# Fitting an antibody to a helical patch on a SUI1 domain

How does an antibody grip a surface that water already suits well? This site, on a SUI1 domain-containing protein from a Marinimicrobia bacterium, is largely helical and mixes small hydroxyl groups with acidic and basic side chains. Covering such groups strips away their water, a cost that hydrogen bonds, charge pairing or close packing must repay.

Target sequence: MEEIPNREQNLRIHLDRKVGGKVLTVIRGYRGTSERLKELGKYLRSSCSTGGSVKNNEILIQGNFREKVRDLLQTKGYQAKLSGG

Starting antibody Fv: VH: DVQLQESGPSLVKPSQTLSLTCSVTGDDEEKNEPSWIRKFPGNRLEYMGYVQEDGSSFYNPSLKSRISITRDTSKNQYYLDLNSVTTEDTATYYCANFNGYYWGQGTLVTVSA VL: DIVLTQSPATLSVTPGNSVSLSCRASQSIKVLLHWYQQKSHESPRLLIKYAKIRFSGIPSRFSGSGSGTDFTLSINSVETEDFGMYFCQQLIKNFKTFGGGTKLEIK

The predicted pose of the binder on its target:
């Protein structure tokens, strides 16, 4: 299946700390096309008013947006949980 | 959980500066950048602004010439200064954390000669 | 600037009946909208975050819906403790404006 229903996704949201105290919010575990993942990444970046990218089947959001991203994913029907703290 | 508490004078004379403090305590997994909000007689809420961790401020345009919001990172305190007040600035002033989950109890400030 | 228009300004209801409160944004705010309740002499209380998610501890009779520009807060079987002011707030801009409010009062 090229795409699966959002409710069947099991996304994990991590906080990745970088040198100099900067952080990234990283969304992992997506199953589907890279095109759909890039669309989701764009939605999340614009909703958080920040930069980021989609890389290695992961969405990267600049800043600490773990809780906000989980809630936004929930509004779109995804199963998502916070991992790593 | 986070607790916020507003403090400052309850009475200010016209043309003076209204100065309030928001003290933040408790555990929060995310940084707290509290907002200042006020409620006028007649039950209208007005978002006043906040200050970011990097020191940059975002203010309501209608207040921009009179407002200053600052922080003391060592005390976890946030300060509101509103210059040149008039009786129209009489309101209950609140601070609330960035996501709106926790609010202070509010402090009524009356501007009167 | 984003303007939030709440309607009606005042809503009179008999306890036990259900109501819907409207918040309309001047431009799309996606789902970036919170609903608050404020009773007399109390601080605002968050009811619904991001248009649709009930905040912790909020009774299930409260629900939210909508996206884009049109948003609704629904209260099923209004109870006497529900009377007071209801505000929406947009979160898409750093200047997080409130709507003008809806007063829910006993009929």
């Amino acid at each position: 299946m090229e795409e699966i229903p959002n409710r069947e996704q099991n996304l994990r949201i991590h906080l990745d700390r970088k040198v100099g105290g900067k952080v990234l919010t990283v969304i992992r575990g997506y199953r589907g096309t890279s095109e759909r993942l890039k669309e989701l990444g764009k939605y999340l970046r614009s909703s958080c008013s920040t930069g980021g990218s989609v890389k290695n089947n992961e969405i990267l959001i600049q800043g600490n947006f773990r809780e906000k991203v989980r809630d936004l994913l929930q509004t779109k029907g995804y199963q998502a949980k916070l991992s790593g703290g | 959980d986070v607790q916020l508490q507003e403090s400052g004078p309850s009475l200010v004379k016209p043309s003076q500066t209204l100065s309030l403090t928001c003290s933040v305590t408790g555990d929060d997994e995310e940084k707290n950048e509290p907002s200042w909000i006020r409620k006028f007689p007649g039950n209208r809420l007005e978002y006043m602004g906040y200050v970011q961790e990097d020191g940059s401020s975002f203010y309501n345009p209608s207040l921009k010439s009179r407002i200053s919001i600052t922080r003391d990172t060592s005390k976890n305190q946030y300060y509101l200064d509103l210059n040149s007040v008039t009786t129209e600035d009489t309101a209950t002033y609140y601070c609330a954390n960035f996501n709106g989950y926790y609010w202070g109890q509010g402090t009524l400030v009356t501007v009167s000669a | 600037d984003i303007v939030l228009t709440q309607s009606p300004a005042t809503l009179s209801v008999t306890p036990g009946n259900s109501v819907s409160l409207s918040c309309r944004a001047s431009q799309s705010i996606k789902v970036l909208l919170h609903w608050y309740q404020q009773k007399s002499h109390e601080s605002p209380r968050l009811l619904i975050k991001y248009a649709k998610i009930r905040f912790s501890g909020i009774p299930s009779r409260f629900s939210g819906s909508g996206s884009g520009t049109d948003f609704t807060l629904s209260i099923n079987s209004v109870e006497t403790e529900d009377f007071g002011m209801y505000f929406c707030q947009q979160l898409i801009k750093n200047f997080k404006t409130f709507g003008g409010g809806t007063k829910l009062e006993i009929k």

All structures and outcomes here are a structural model's predictions, plausible but untested by experiment. HC and LC mark the antibody's heavy and light chains, and residues without a chain label belong to the target. Numbering runs sequentially along each chain.

## Design 1

Q: What happens with LC Lys52Ile and LC Ile53Val in CDR-L2, plus LC Ile92Phe in CDR-L3?

A: The result is a predicted loss, so the starting antibody remains the parent sequence, the best so far and the base for new mutations. In it, LC Ile53 rests against Asp71, Gln74 and Thr75, while LC Lys52 only grazes Thr75 and LC Ile92 brushes Ser49. The mutant cannot be placed reliably, leaving the cause open.

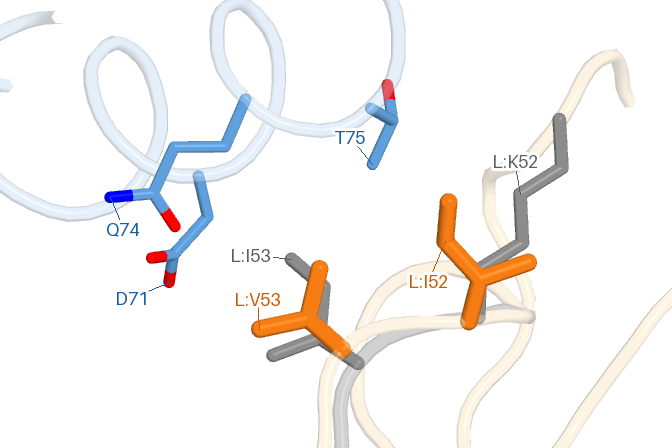
LC Ile53Val and LC Lys52Ile near Asp71, Gln74 and Thr75, with old side chains gray, new ones orange and target residues blue. Dashes in these pictures mark polar contacts in a single prediction; some don't hold up in repeat predictions, and the text doesn't count them.

## Design 2

Q: How do HC Tyr101Glu in CDR-H3 and LC Tyr50Met in CDR-L2 fare?

A: They make a poorer predicted binder. In the parent sequence, HC Tyr101 hydrogen-bonds to Glu67 and LC Tyr50 lies against Lys68 and Asp71. An acid near Glu67 or the loss of a broad ring could hurt, but the new binding geometry is uncertain.

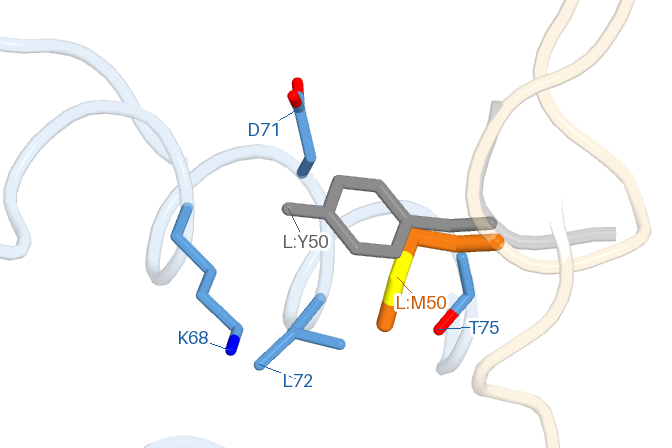
LC Tyr50Met, overlaid on the parent's pose, with Lys68, Asp71, Leu72 and Thr75.

## Design 3

Q: What about LC Leu32Asn in CDR-L1, together with LC Ile53Leu?

A: This is a predicted gain and becomes the parent sequence. LC Leu32 leaned on Ser47, whereas the asparagine hydrogen-bonds to Lys68, plausibly suiting this polar spot better. LC Leu53 still covers Asp71 and Thr75. Elsewhere, HC Asn99 gains a hydrogen bond to Glu67, HC Tyr101 bonds to Asp71, and LC Tyr50 reaches Leu72. Neither mutation can be credited alone.

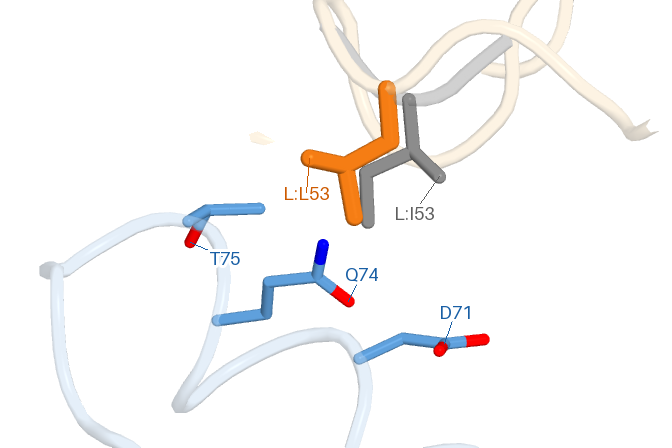
LC Ile53Leu beside Asp71, Gln74 and Thr75.

## Design 4

Q: What follows from HC Asn32Arg in CDR-H1 and LC Ile92Leu?

A: A better predicted binder emerges, and both mutations are kept. HC Asn32 had no steady partner, but the longer arginine touches and hydrogen-bonds to Asn64. LC Leu92 preserves the isoleucine's packing on Ser47 and backbone hydrogen bond to Ser49. HC Glu29 also bonds to Asn64, and LC Lys30 settles against Ser46 and Ser47, while LC Val31 leaves Thr75. Added reach, altered branching or both may help.

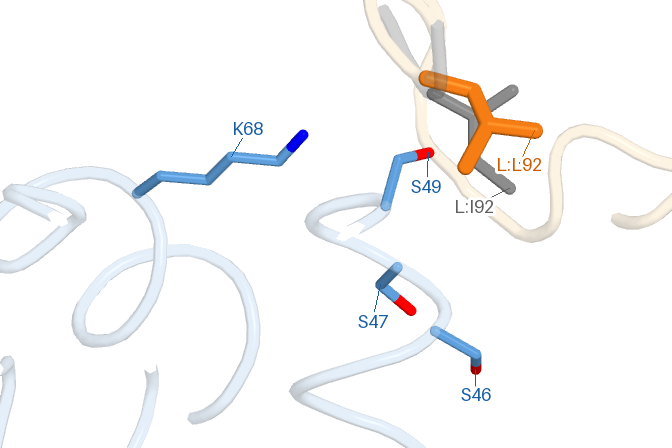
LC Ile92Leu with Ser46, Ser47, Ser49 and Lys68.

## Design 5

Q: How does the combination of HC Arg32Asn, HC Tyr101Lys and LC Leu92Gln compare?

A: It brings a predicted loss. LC Gln92 trades packing on Ser47 for extra hydrogen bonds to Ser49 and the Ser46 backbone. Meanwhile, HC positions 29 and 32 let go of Asn64, and HC Lys101 lacks the tyrosine's bond to Asp71. The new bonds apparently cannot offset the losses, perhaps because they merely replace bonds to water.

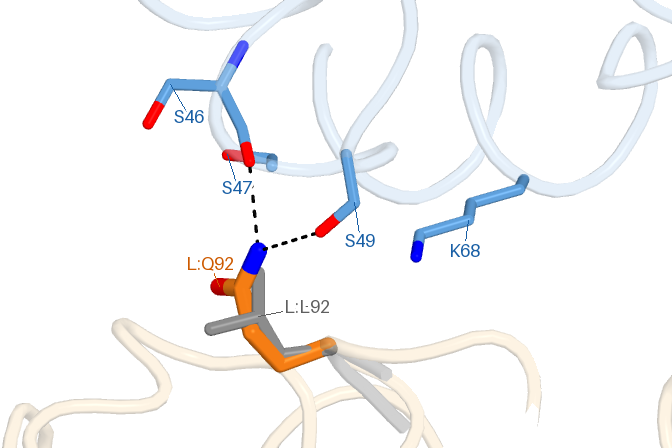
LC Leu92Gln with Ser46, Ser47, Ser49 and Lys68.

## Design 6

Q: What does HC Asn99Arg, in CDR-H3, do alone?

A: It gives a poorer predicted binder. The asparagine's hydrogen bond to Glu67 becomes a salt bridge with added packing, so the contacts do not explain the result. Dehydrating and immobilizing an arginine may cost more than the pairing returns.

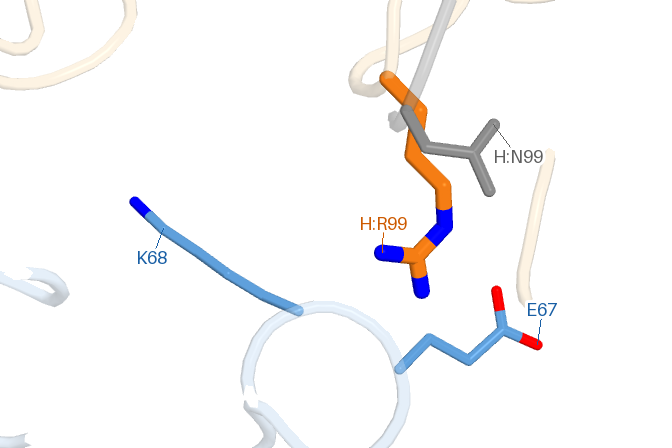
HC Asn99Arg beside Glu67 and Lys68.

## Design 7

Q: And LC Leu92Tyr alone?

A: The outcome is a predicted loss. Tyrosine keeps the leucine's contacts with Ser47 and Ser49, but LC Lys30 comes away from Ser46 and Ser47, and HC Glu29 loses its bond to Asn64. The bulky ring may shift the wider fit.

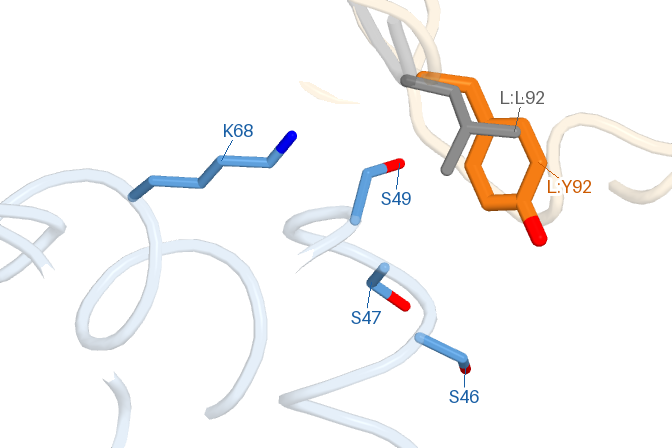
LC Leu92Tyr with Ser46, Ser47, Ser49 and Lys68.

## Design 8

Q: What is the effect of LC Lys30Leu in CDR-L1?

A: A predicted gain makes this the parent sequence. The lysine lay against Tyr43, Ser46 and Ser47. Leucine retains the serines, and HC Glu29 gains a salt bridge to Arg66. The lysine seems to have served mainly as packing, which leucine can supply without bringing a charge into the interface.

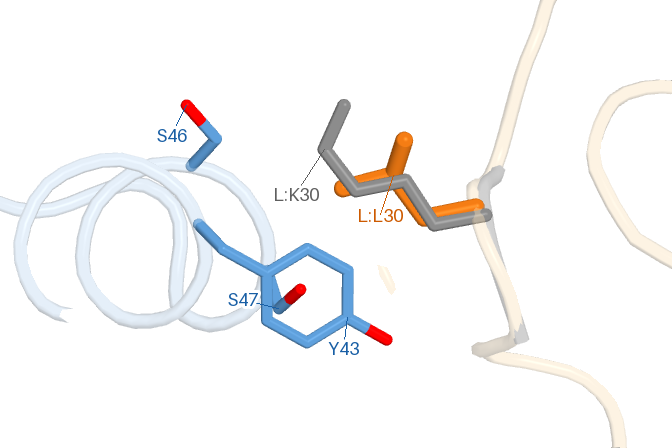
LC Lys30Leu near Tyr43, Ser46 and Ser47.

## Design 9

Q: Where do HC Glu30Thr in CDR-H1 and LC Leu92Asp lead?

A: They lead to a large predicted loss. HC Thr30 removes an acid that pressed against Glu67 and makes a backbone hydrogen bond to Asn64, which looks helpful. However, LC Asp92 loses the packing on Ser47 while keeping the Ser49 bond. The Arg66 salt bridge also goes, as do hydrogen bonds from LC Lys52 to Thr75 and LC Leu91 to Lys68. Partly burying the aspartate is a plausible cause, though it is not isolated.

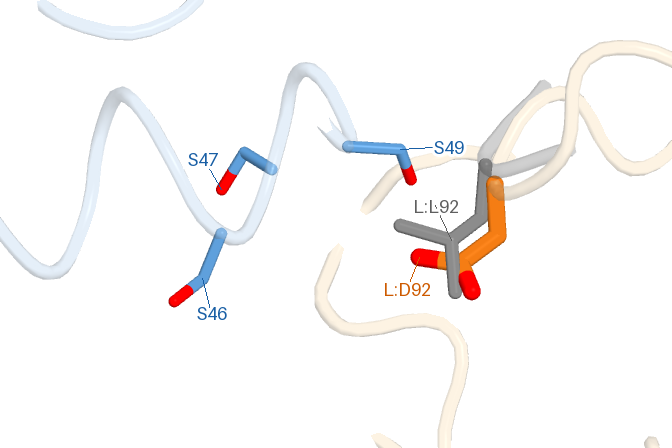
LC Leu92Asp beside Ser46, Ser47 and Ser49.

## Design 10

Q: What happens when HC Lys31Ser in CDR-H1 accompanies LC Leu53Asp?

A: The design is a far poorer predicted binder, with no dependable placement. In the parent sequence, HC Lys31 touches Asn64 and bonds to its backbone, while LC Leu53 covers Asp71, Gln74 and Thr75. Serine may be too short to reach, and aspartate would probably repel Asp71.

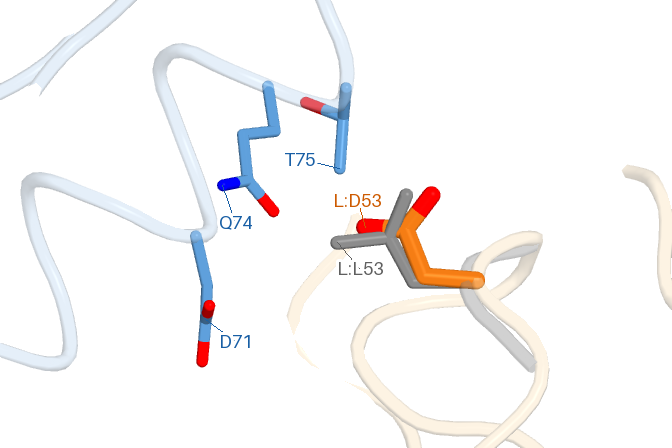
LC Leu53Asp, overlaid on the parent's pose, with Asp71, Gln74 and Thr75.

## Design 11

Q: How do the CDR-L3 neighbors LC Leu91Ile and LC Leu92Asp perform?

A: The predicted loss is large. The original leucines make backbone hydrogen bonds to Lys68 and Ser49, respectively, and LC Leu92 also rests on Ser47. Branching nearer the backbone or adding charge could disturb this loop, but the modelled complex is too uncertain to tell.

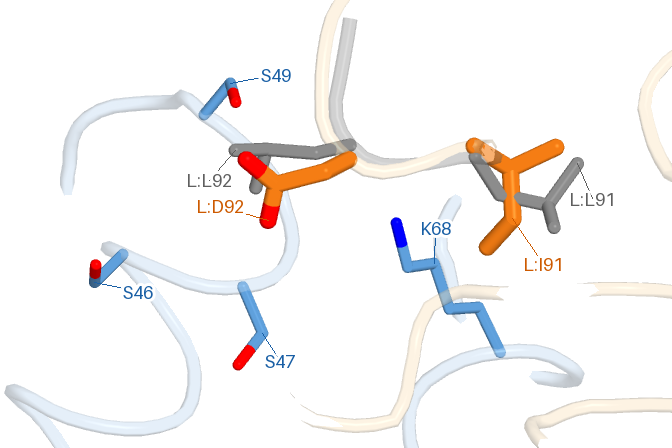
LC Leu91Ile and LC Leu92Asp with Ser46, Ser47, Ser49 and Lys68.

## Design 12

Q: What about LC Leu91Phe and LC Leu92Ile at the same positions?

A: This too is a much poorer predicted binder. LC Phe91 touches Lys68 but loses the backbone bond to it, and LC Ile92 holds Ser49 but leaves Ser47. LC Lys52 loses its bond to Thr75, and HC Arg32 approaches the similarly charged Arg17. Both replacements are hydrophobic, which suggests that shape matters here.

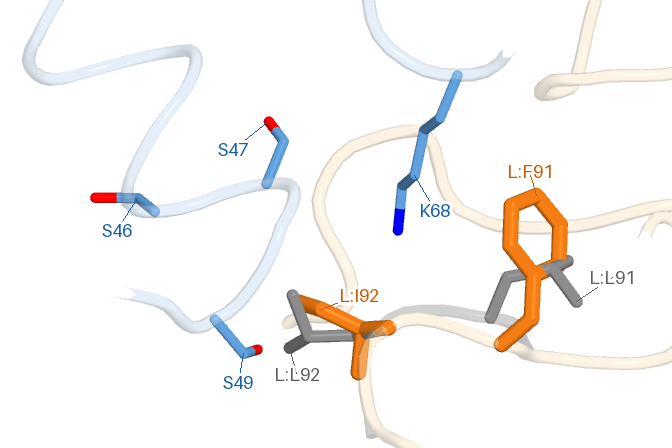
LC Leu91Phe and LC Leu92Ile with Ser46, Ser47, Ser49 and Lys68.

## Design 13

Q: What comes of pairing HC Tyr101Leu with LC Asn32Phe?

A: A large predicted loss results, and no clear binding arrangement emerges. In the parent sequence, HC Tyr101 hydrogen-bonds to Asp71, and LC Asn32 to Lys68 and the Ser47 backbone. Neither new side chain can form such bonds, and phenylalanine may also crowd the asparagine's polar niche.

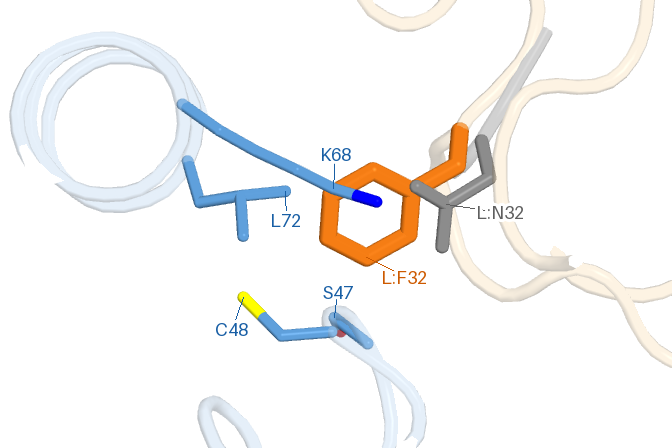
LC Asn32Phe, overlaid on the parent's pose, with Ser47, Cys48, Lys68 and Leu72.

## Design 14

Q: How do HC Glu29Asp in CDR-H1, HC Tyr101Trp and LC Leu30Gly add up?

A: Predicted binding is essentially unchanged, and the parent sequence stays. HC Asp29 loses the Arg66 salt bridge and only skims Glu67. HC Trp101 exchanges the Asp71 bond for packing on Glu67, and LC Gly30 gives up Ser46 and Ser47. Either the tryptophan compensates or the lost contacts may be worth little.

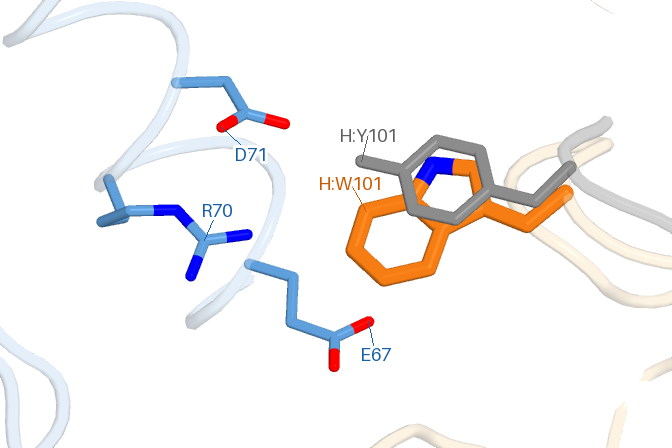
HC Tyr101Trp near Glu67, Arg70 and Asp71.

## Design 15

Q: What do HC Asn99Tyr, HC Tyr101Ser and LC Lys52Ile do together?

A: They yield a predicted gain and are kept. HC Tyr99 lies against Lys68 instead of bonding to Glu67, and HC Ser101 leaves Asp71 without finding another partner. LC Ile52 still rests on Thr75 but no longer bonds to its backbone. Framework residue LC Lys49 loses packing on Asp71 while retaining their salt bridge. Packing on the carbon atoms of lysine and threonine may outweigh the lost hydrogen bonds, though the individual contributions are unresolved.

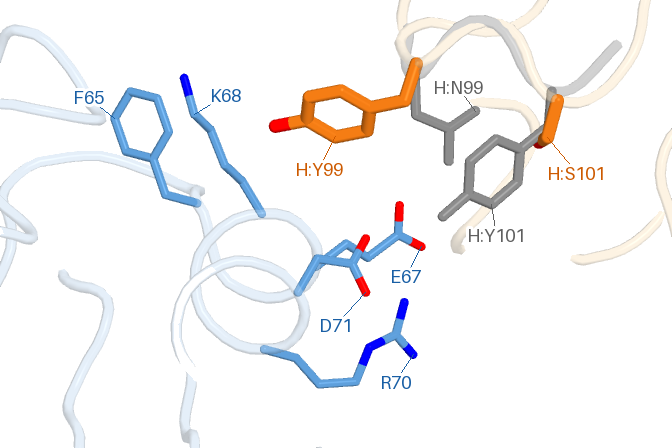
HC Asn99Tyr and HC Tyr101Ser with Phe65, Glu67, Lys68, Arg70 and Asp71.

## What the predictions favor

Design 15 is the best overall, and a far better predicted binder than the start.

Its sequence: VH: DVQLQESGPSLVKPSQTLSLTCSVTGDDEEKREPSWIRKFPGNRLEYMGYVQEDGSSFYNPSLKSRISITRDTSKNQYYLDLNSVTTEDTATYYCANFYGSYWGQGTLVTVSA VL: DIVLTQSPATLSVTPGNSVSLSCRASQSILVNLHWYQQKSHESPRLLIKYAILRFSGIPSRFSGSGSGTDFTLSINSVETEDFGMYFCQQLLKNFKTFGGGTKLEIK

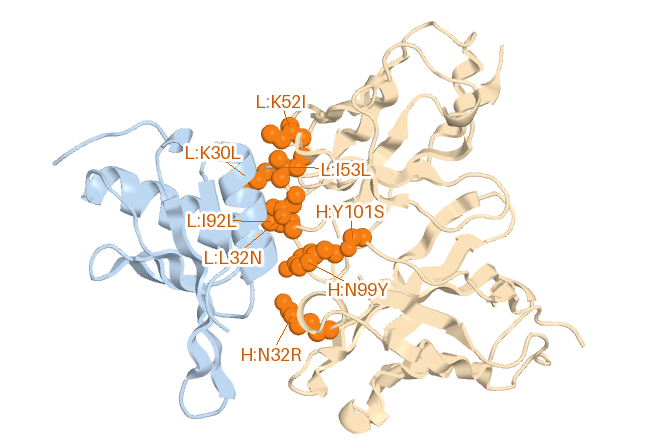
The whole final complex, with the target pale blue, the antibody pale orange and side chains that differ from the start as orange spheres.

The light chain carries most of the modelled interface, with Lys68 as a hub. That lysine hydrogen-bonds to LC Asn32 and the LC Leu91 backbone, while LC Tyr50 and HC Tyr99 lie against it. The predictions thus favor a small polar side chain at LC 32 with aromatic rings nearby. LC Lys49 pairs with Asp71 despite neighboring Arg70, although it is never varied.

Around this center, they favor aliphatic packing even on polar residues: LC Ile52 and LC Leu53 by Thr75, and LC Leu30 and LC Leu92 by Ser47. Single mutations support leucine over tyrosine at LC 92 and over lysine at LC 30, where glycine's tolerance in one combination suggests that shedding the lysine may matter more than packing. HC 101 need not touch the target.

The predictions disfavor arginine at HC 99 despite its salt bridge. On the weaker evidence of combined mutations, they also argue against aspartate at LC 53 or LC 92, phenylalanine at LC 32, and reshaping the leucine pair at LC 91 and LC 92.